Mutating a nanobody against a Pseudomonas tail tube protein

The target, tail tube protein from Pseudomonas: MQTTTKEEAFSRAMRVTLGVKANGGSVAVQIKMGDAWVTTDTFWNDGAYQLNIPLATVRFVPAGGAAFEVFA

The starting nanobody, numbered sequentially rather than by an antibody scheme: QVQLQESGGGSVQAGGSLKLSCAASGRTLSIYYIGWFRQAPGQDREFVATITLSGNTKYADSVKGRFTISRDNAKNTGYLQMNSLKPEDTAVYYCAAAENGAGPDDSEYDYWGQGTQVTVSS

Computed backbone of the complex, before any changes:
Amino acid sequence: MQTTTKEEAFSRAMRVTLGVKANGGSVAVQIKMGDAWVTTDTFWNDGAYQLNIPLATVRFVPAGGAAFEVFA
Amino acid sequence: QVQLQESGGGSVQAGGSLKLSCAASGRTLSIYYIGWFRQAPGQDREFVATITLSGNTKYADSVKGRFTISRDNAKNTGYLQMNSLKPEDTAVYYCAAAENGAGPDDSEYDYWGQGTQVTVSS
């Protein structure tokens, strides 16, 4: 489980599984658009979530004690 | 810019239900997080619920199991279904929209409606 921001440049659109342990916090999913980060979703609850990741640079941003893992 | 207008407030007996609507104009709601906040006289504005673009939700502990946030992007409207209402739920309810993600912190929301009064009598 990761507790710090993970940035990844995806070379193609793909489906991943995001595992979340919220611990009272959250995990945000952000896409880099130009020089800015745009938040596309936020997860406040424990679970495994199927995400459709675009051809883009994406980051997973934990906050408030949350942890996550990304499975391709 | 999006403009927001709440409706559906009113007076109800404890244990009753109300459904609030948040109608948007100017821009489509589909690109915003929607939040609901409430403020009773003499109190700070309090987080109620938020919903993401994909439908993930967060609720204040005081309303979990009783309130449901939803959105209908085809009607450009957000909703707050309030069940099992208590006198403590009496407040002005505000809907809000955020351009770039949001959670329970009201400072994260960019656009606000003018509010609708909800009064719950015992």

All structures and binding outcomes described here were computed, not measured.

The first trial, Y33T+A102Y, was strongly disfavored by the calculation. The binder's Y33, in CDR1, had lain against target D41 and T42 and hydrogen-bonded to both, while A102, in CDR3, had grazed target W44. The variant could not be placed reliably on the target, and the effects of the two mutations could not be separated.

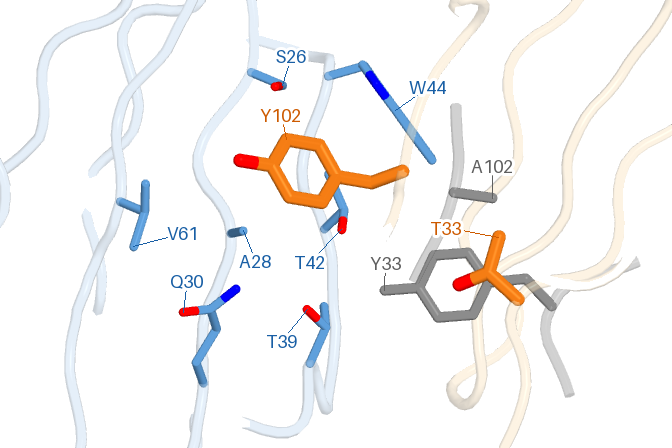
Y33T+A102Y near target T39, T42 and W44, with old side chains gray, new ones orange and target residues blue. The close-ups each come from a single predicted structure, whose polar contacts are dashed; the text follows the consensus of the predictions, so the two can differ.

A102W alone gave a large predicted loss. Alanine had only brushed target W44, and with tryptophan no dependable binding arrangement emerged. The position probably had too little room for a bulky ring.

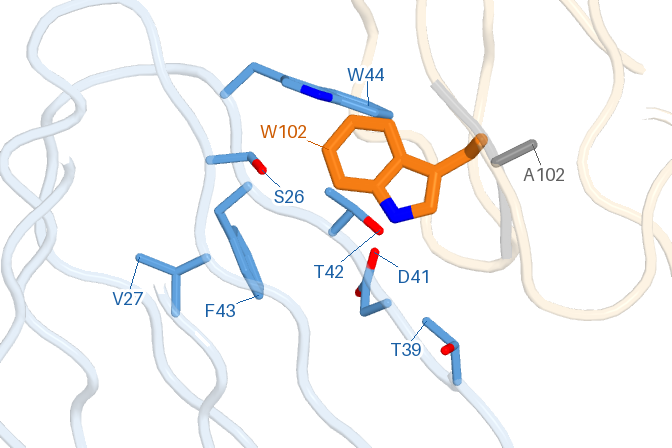
A102W laid onto the parent pose, near target T42, F43 and W44.

N100F+G101Y, in CDR3, was expected to be a much weaker binder. N100 had hydrogen-bonded to the backbone of target W37 and T39 and touched V38, while G101 had skimmed target T39. The new complex was too uncertain to interpret, though two added rings may have crowded this strand.

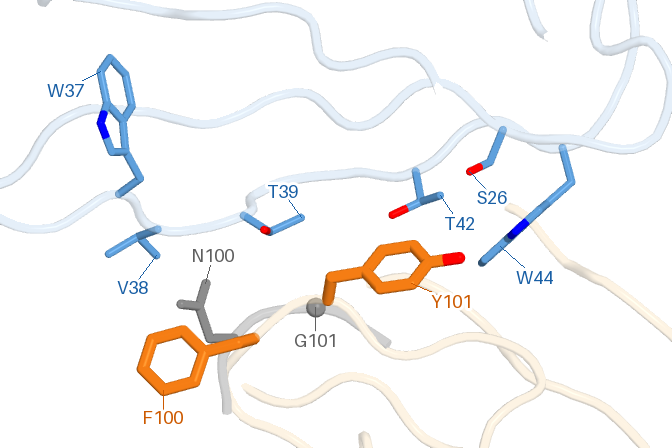
N100F+G101Y laid onto the parent pose, near target W37, V38 and T39.

T57W, in CDR2, was predicted to be advantageous and entered the parent sequence. The binder's hydrogen bond to target N45 came from the backbone and survived the change, and tryptophan also rested against N45. This target loop apparently had room beside it for a ring, although the added contact need not have caused the gain.

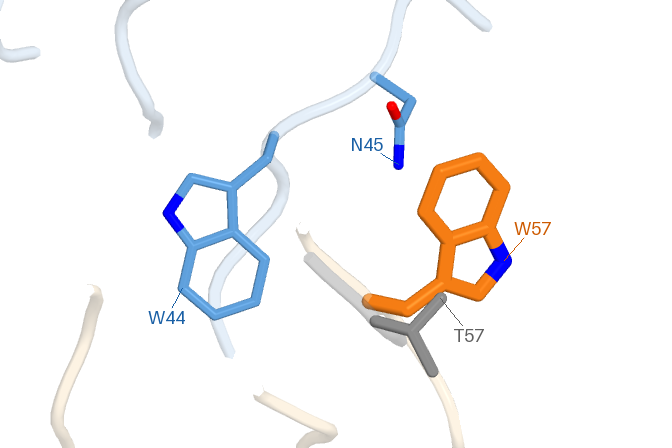
T57W beside target W44 and N45.

The calculation heavily disfavored T50E, also in CDR2. Threonine had sat against target W44, whereas the glutamate variant found no convincing placement. Putting a carboxylate against an indole ring would probably strip away its water without offering a compensating charge.

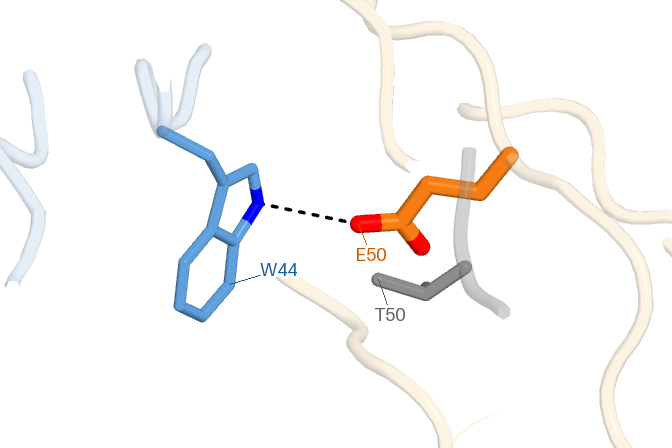
T50E beside target W44.

T50D was predicted to be severely damaging. The threonine contact with target W44 again gave way to an unreliable complex. Since the shorter acid fared badly too, charge seemed a likelier problem than length.

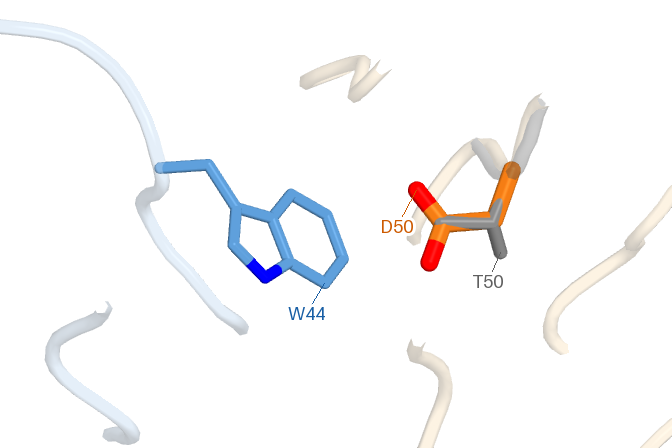
T50D laid onto the parent pose, beside target W44.

Y33I brought a large predicted loss. Tyrosine had touched target D41, T42 and W44 and hydrogen-bonded to T42, but isoleucine held no lasting contact. Binder T52 also lost its contact with target T42, and binder N100 its bond to target T39, suggesting that the tyrosine helped seat the other loops.

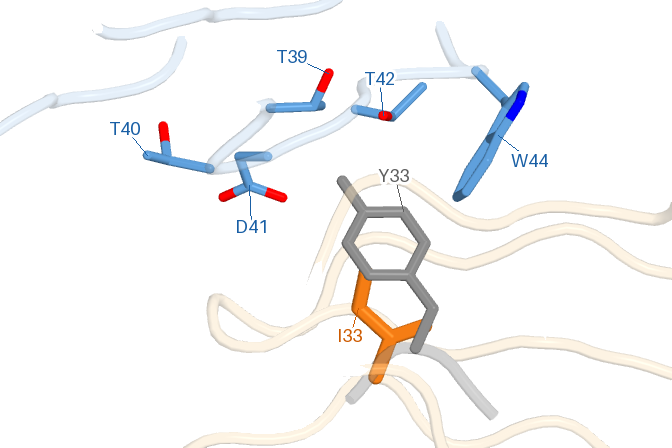
Y33I with target T39 through T42 and W44.

The N100T variant was expected to be a weaker binder. Asparagine's hydrogen bonds to the backbone of target W37 and T39 disappeared, and nothing persistent replaced them. Threonine is also polar, but was probably too short to reach the strand.

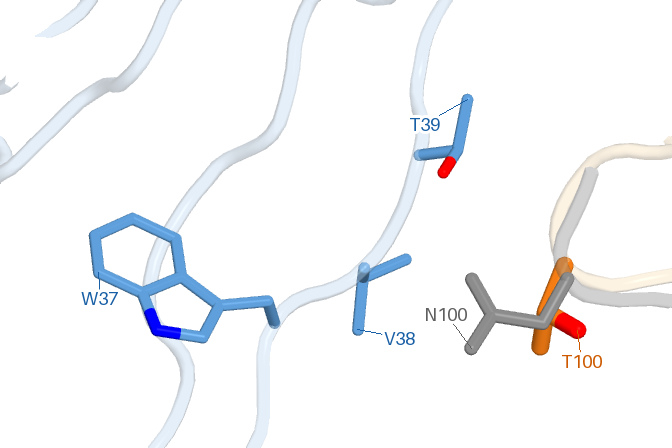
N100T beside target W37, V38 and T39.

A102V was strongly disfavored. Valine, like alanine, made only glancing contact with target W44, so the contacts did not explain the result. Together with A102W, it suggested that this part of CDR3 needed a small residue.

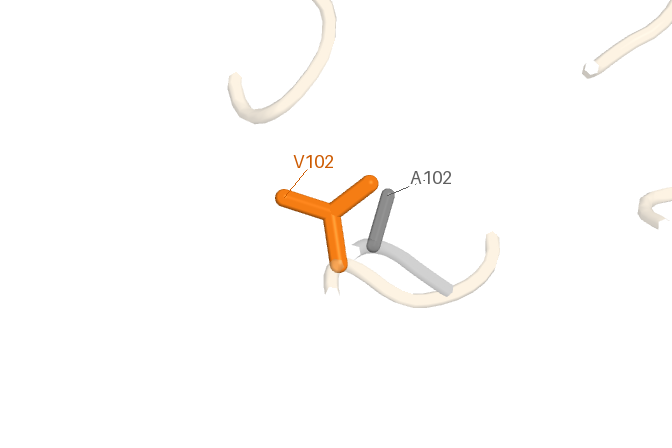
A102V, with no target residue close enough to be drawn.

L29D, in CDR1, produced a predicted gain and joined T57W in the parent sequence. Neither leucine nor aspartate consistently touched the target. Elsewhere, binder Y32 and Y33 gained contact with target T40 and binder N100 with target V38, while binder T52 lost contact with target T42. The benefit was probably indirect, perhaps through a shift in how CDR1 sat.

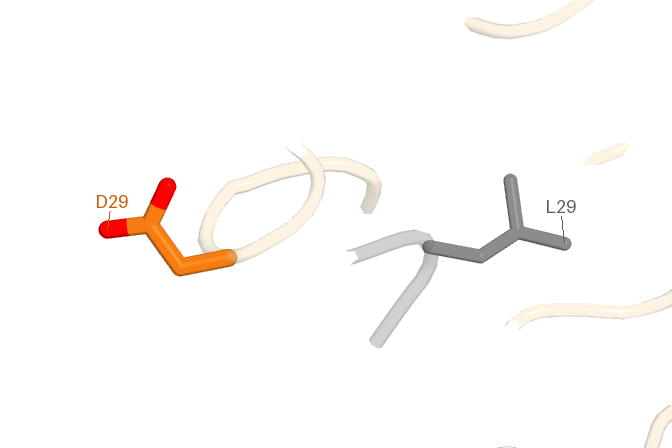
L29D with the old binder laid onto the new pose and no target residue near enough to draw.

N56M, in CDR2, was predicted to be damaging. Asparagine had hydrogen-bonded to target D41 and the backbone of T42. Methionine kept the contacts with target T42 and F43 and reached Y49, but made neither bond. The added nonpolar contact apparently did not make up for removing the amide.

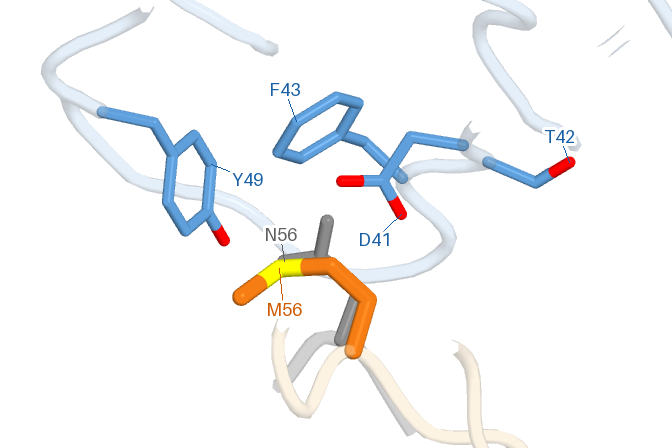
N56M among target D41, T42, F43 and Y49.

With Y33S, the nanobody was expected to be a far weaker binder. In the parent sequence, tyrosine touched target T40, D41, T42 and W44 and hydrogen-bonded to D41 and T42. The serine variant had no trustworthy placement, suggesting that a hydroxyl was of little use without the ring's reach and surface.

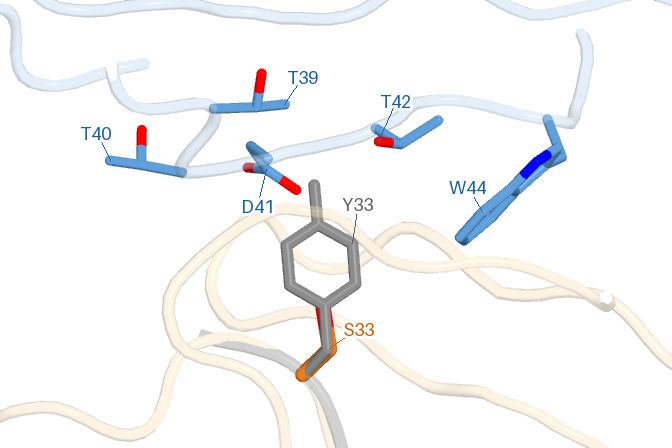
Y33S laid onto the parent pose, near target T39 through T42 and W44.

G101V led to a large predicted loss. Glycine had formed a backbone-to-backbone hydrogen bond with target T39, whereas valine merely leaned on that residue. Binder Y33 also lost its packing against target T40 and D41 and its bond to the T42 backbone. A branched side chain may have held CDR3 away from the strand and disturbed the neighboring loop.

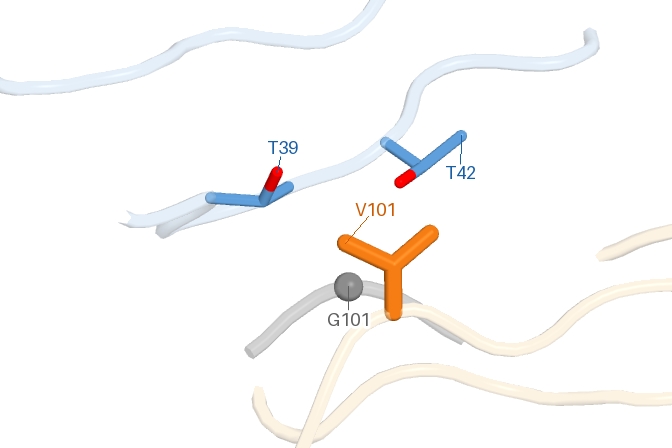
G101V near target T39 and T42.

Y33W was heavily disfavored by the calculation. Tyrosine's network around target D41 and T42 was replaced by a complex too uncertain to read. Aromatic character alone seemed insufficient, perhaps because the indole was too large and lacked the hydroxyl.

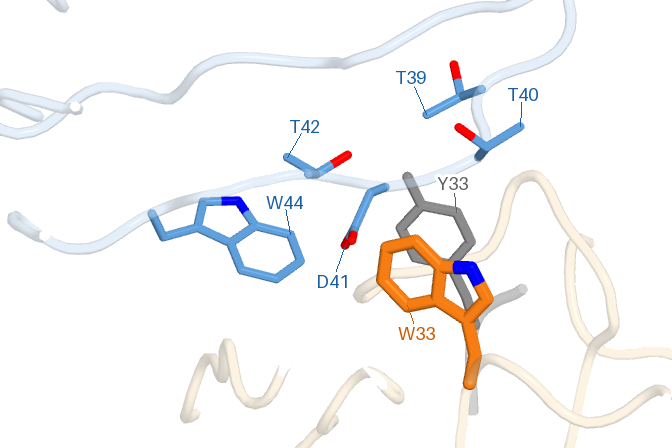
Y33W with target T39 through T42 and W44.

N100I+G103T, in CDR3, was predicted to be highly damaging. Isoleucine lay against target V38 and T39 but lost asparagine's bond to the T39 backbone, and T103 gave up glycine's faint contact with target W44. Binder Y33 also lost hold of target T40 and D41. Either mutation could have been responsible.

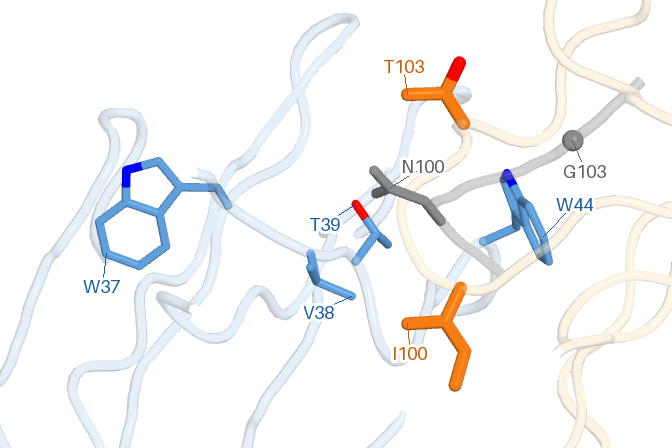
N100I+G103T near target W37, V38, T39 and W44.

N56Q+N100D was expected to be a stronger binder, and both mutations passed into the parent sequence. Q56 gave up asparagine's hydrogen bonds to target D41 and T42, stayed against T42 and F43, and reached Y49. D100 preserved the contact with target V38 and the bond to the T39 backbone. The contacts did not explain the gain, since the disfavored methionine at binder position 56 had touched the same residues as glutamine. Neither mutation was tried alone, so neither could take the credit.

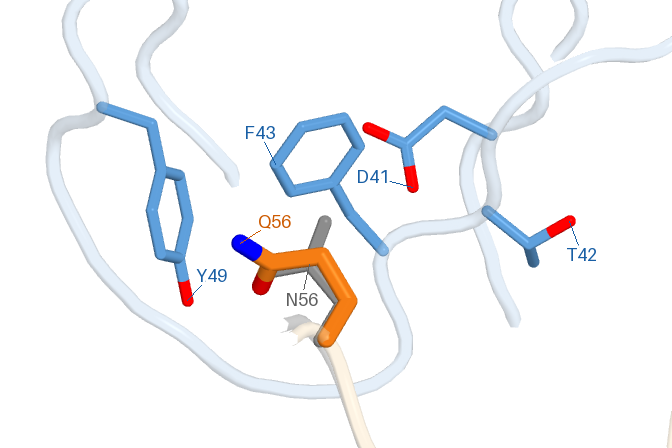
N56Q among target D41, T42, F43 and Y49.

Y33F+D100G gave a predicted loss. Phenylalanine retained most of tyrosine's packing but none of its hydrogen bonds to target D41 and T42. Glycine only grazed target V38 and T39 and lost the bond to the T39 backbone. The loss was milder than with other Y33 replacements, hinting that the ring itself had value, though the paired mutation blurred the comparison.

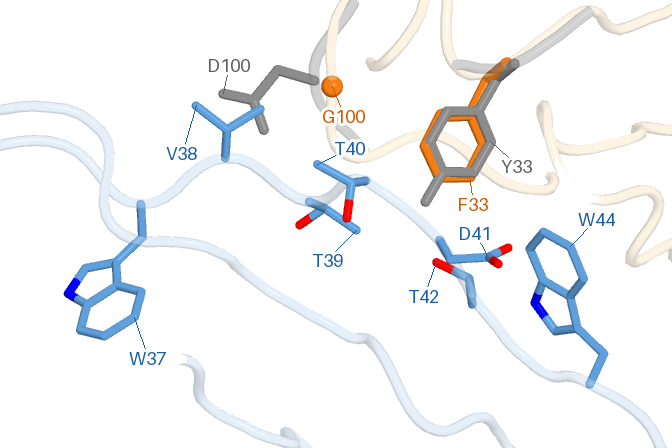
Y33F+D100G along target W37 through T42 and W44.

The calculation disfavored D100Q. Glutamine still touched target V38 but no longer hydrogen-bonded to the T39 backbone. Its extra methylene may have carried the polar group past the spot that asparagine and aspartate both reached.

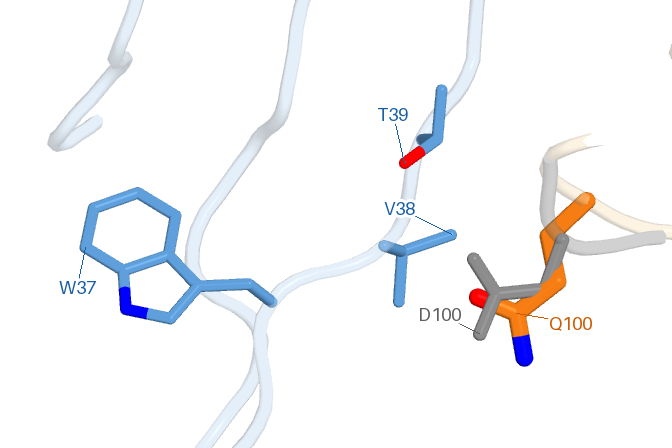
D100Q beside target W37, V38 and T39.

W57Y was predicted to be tolerated, with essentially no change, and the parent sequence kept W57. Tyrosine preserved the backbone hydrogen bond to target N45 without tryptophan's packing against it. That packing therefore seemed dispensable, with either aromatic residue serving about equally well.

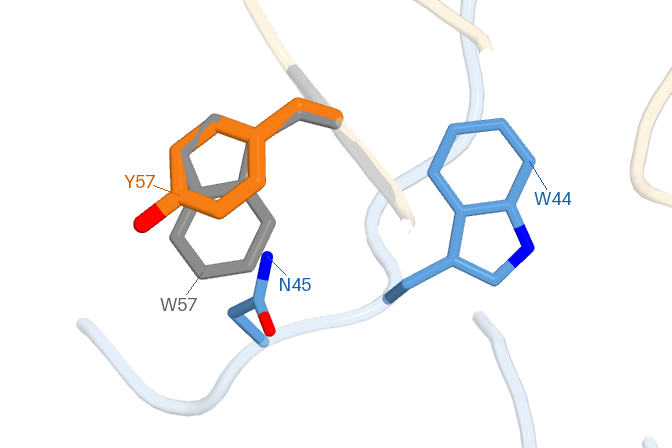
W57Y beside target W44 and N45.

The best design carried L29D+N56Q+T57W+N100D. It had a confidently modelled interface and was expected to be a much stronger binder than the starting nanobody.

Its sequence was: QVQLQESGGGSVQAGGSLKLSCAASGRTDSIYYIGWFRQAPGQDREFVATITLSGQWKYADSVKGRFTISRDNAKNTGYLQMNSLKPEDTAVYYCAAAEDGAGPDDSEYDYWGQGTQVTVSS

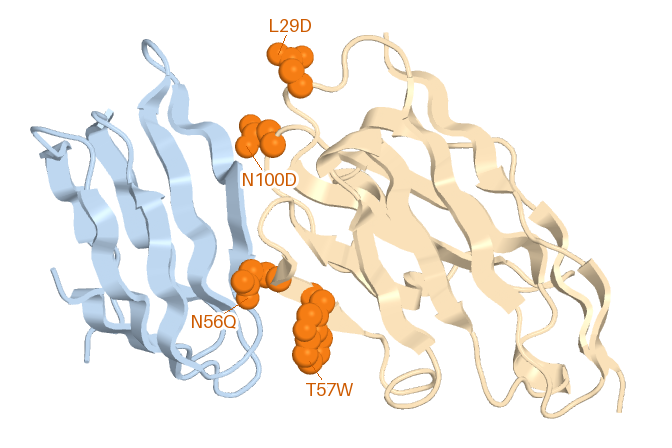
The final complex, with the target pale blue, the binder pale orange and side chains that differ from the start as orange spheres.

Overall, the predictions favored a binder that hydrogen-bonded along the target strand from T39 to T42 and gathered around target W44. Binder Y33 was central, supplying both a ring and a hydroxyl, and every variant that replaced it was disfavored. In CDR3, the preference was for aspartate or asparagine at 100 and glycine at 101, both positions bonding to the target T39 backbone, followed by a small alanine at 102.

In and around CDR2, binder T50, T52 and K58 lay against target W44, while binder T52 and S54 hydrogen-bonded to target D41, although of these only T50 was tested. The calculation favored an aromatic residue at binder position 57, glutamine at 56 when paired with D100, and aspartate at 29, outside the interface. It argued against acids at 50, methionine at 56, added bulk at 101 or 102, and residues at 100 that gave up the hydrogen bond to the target backbone.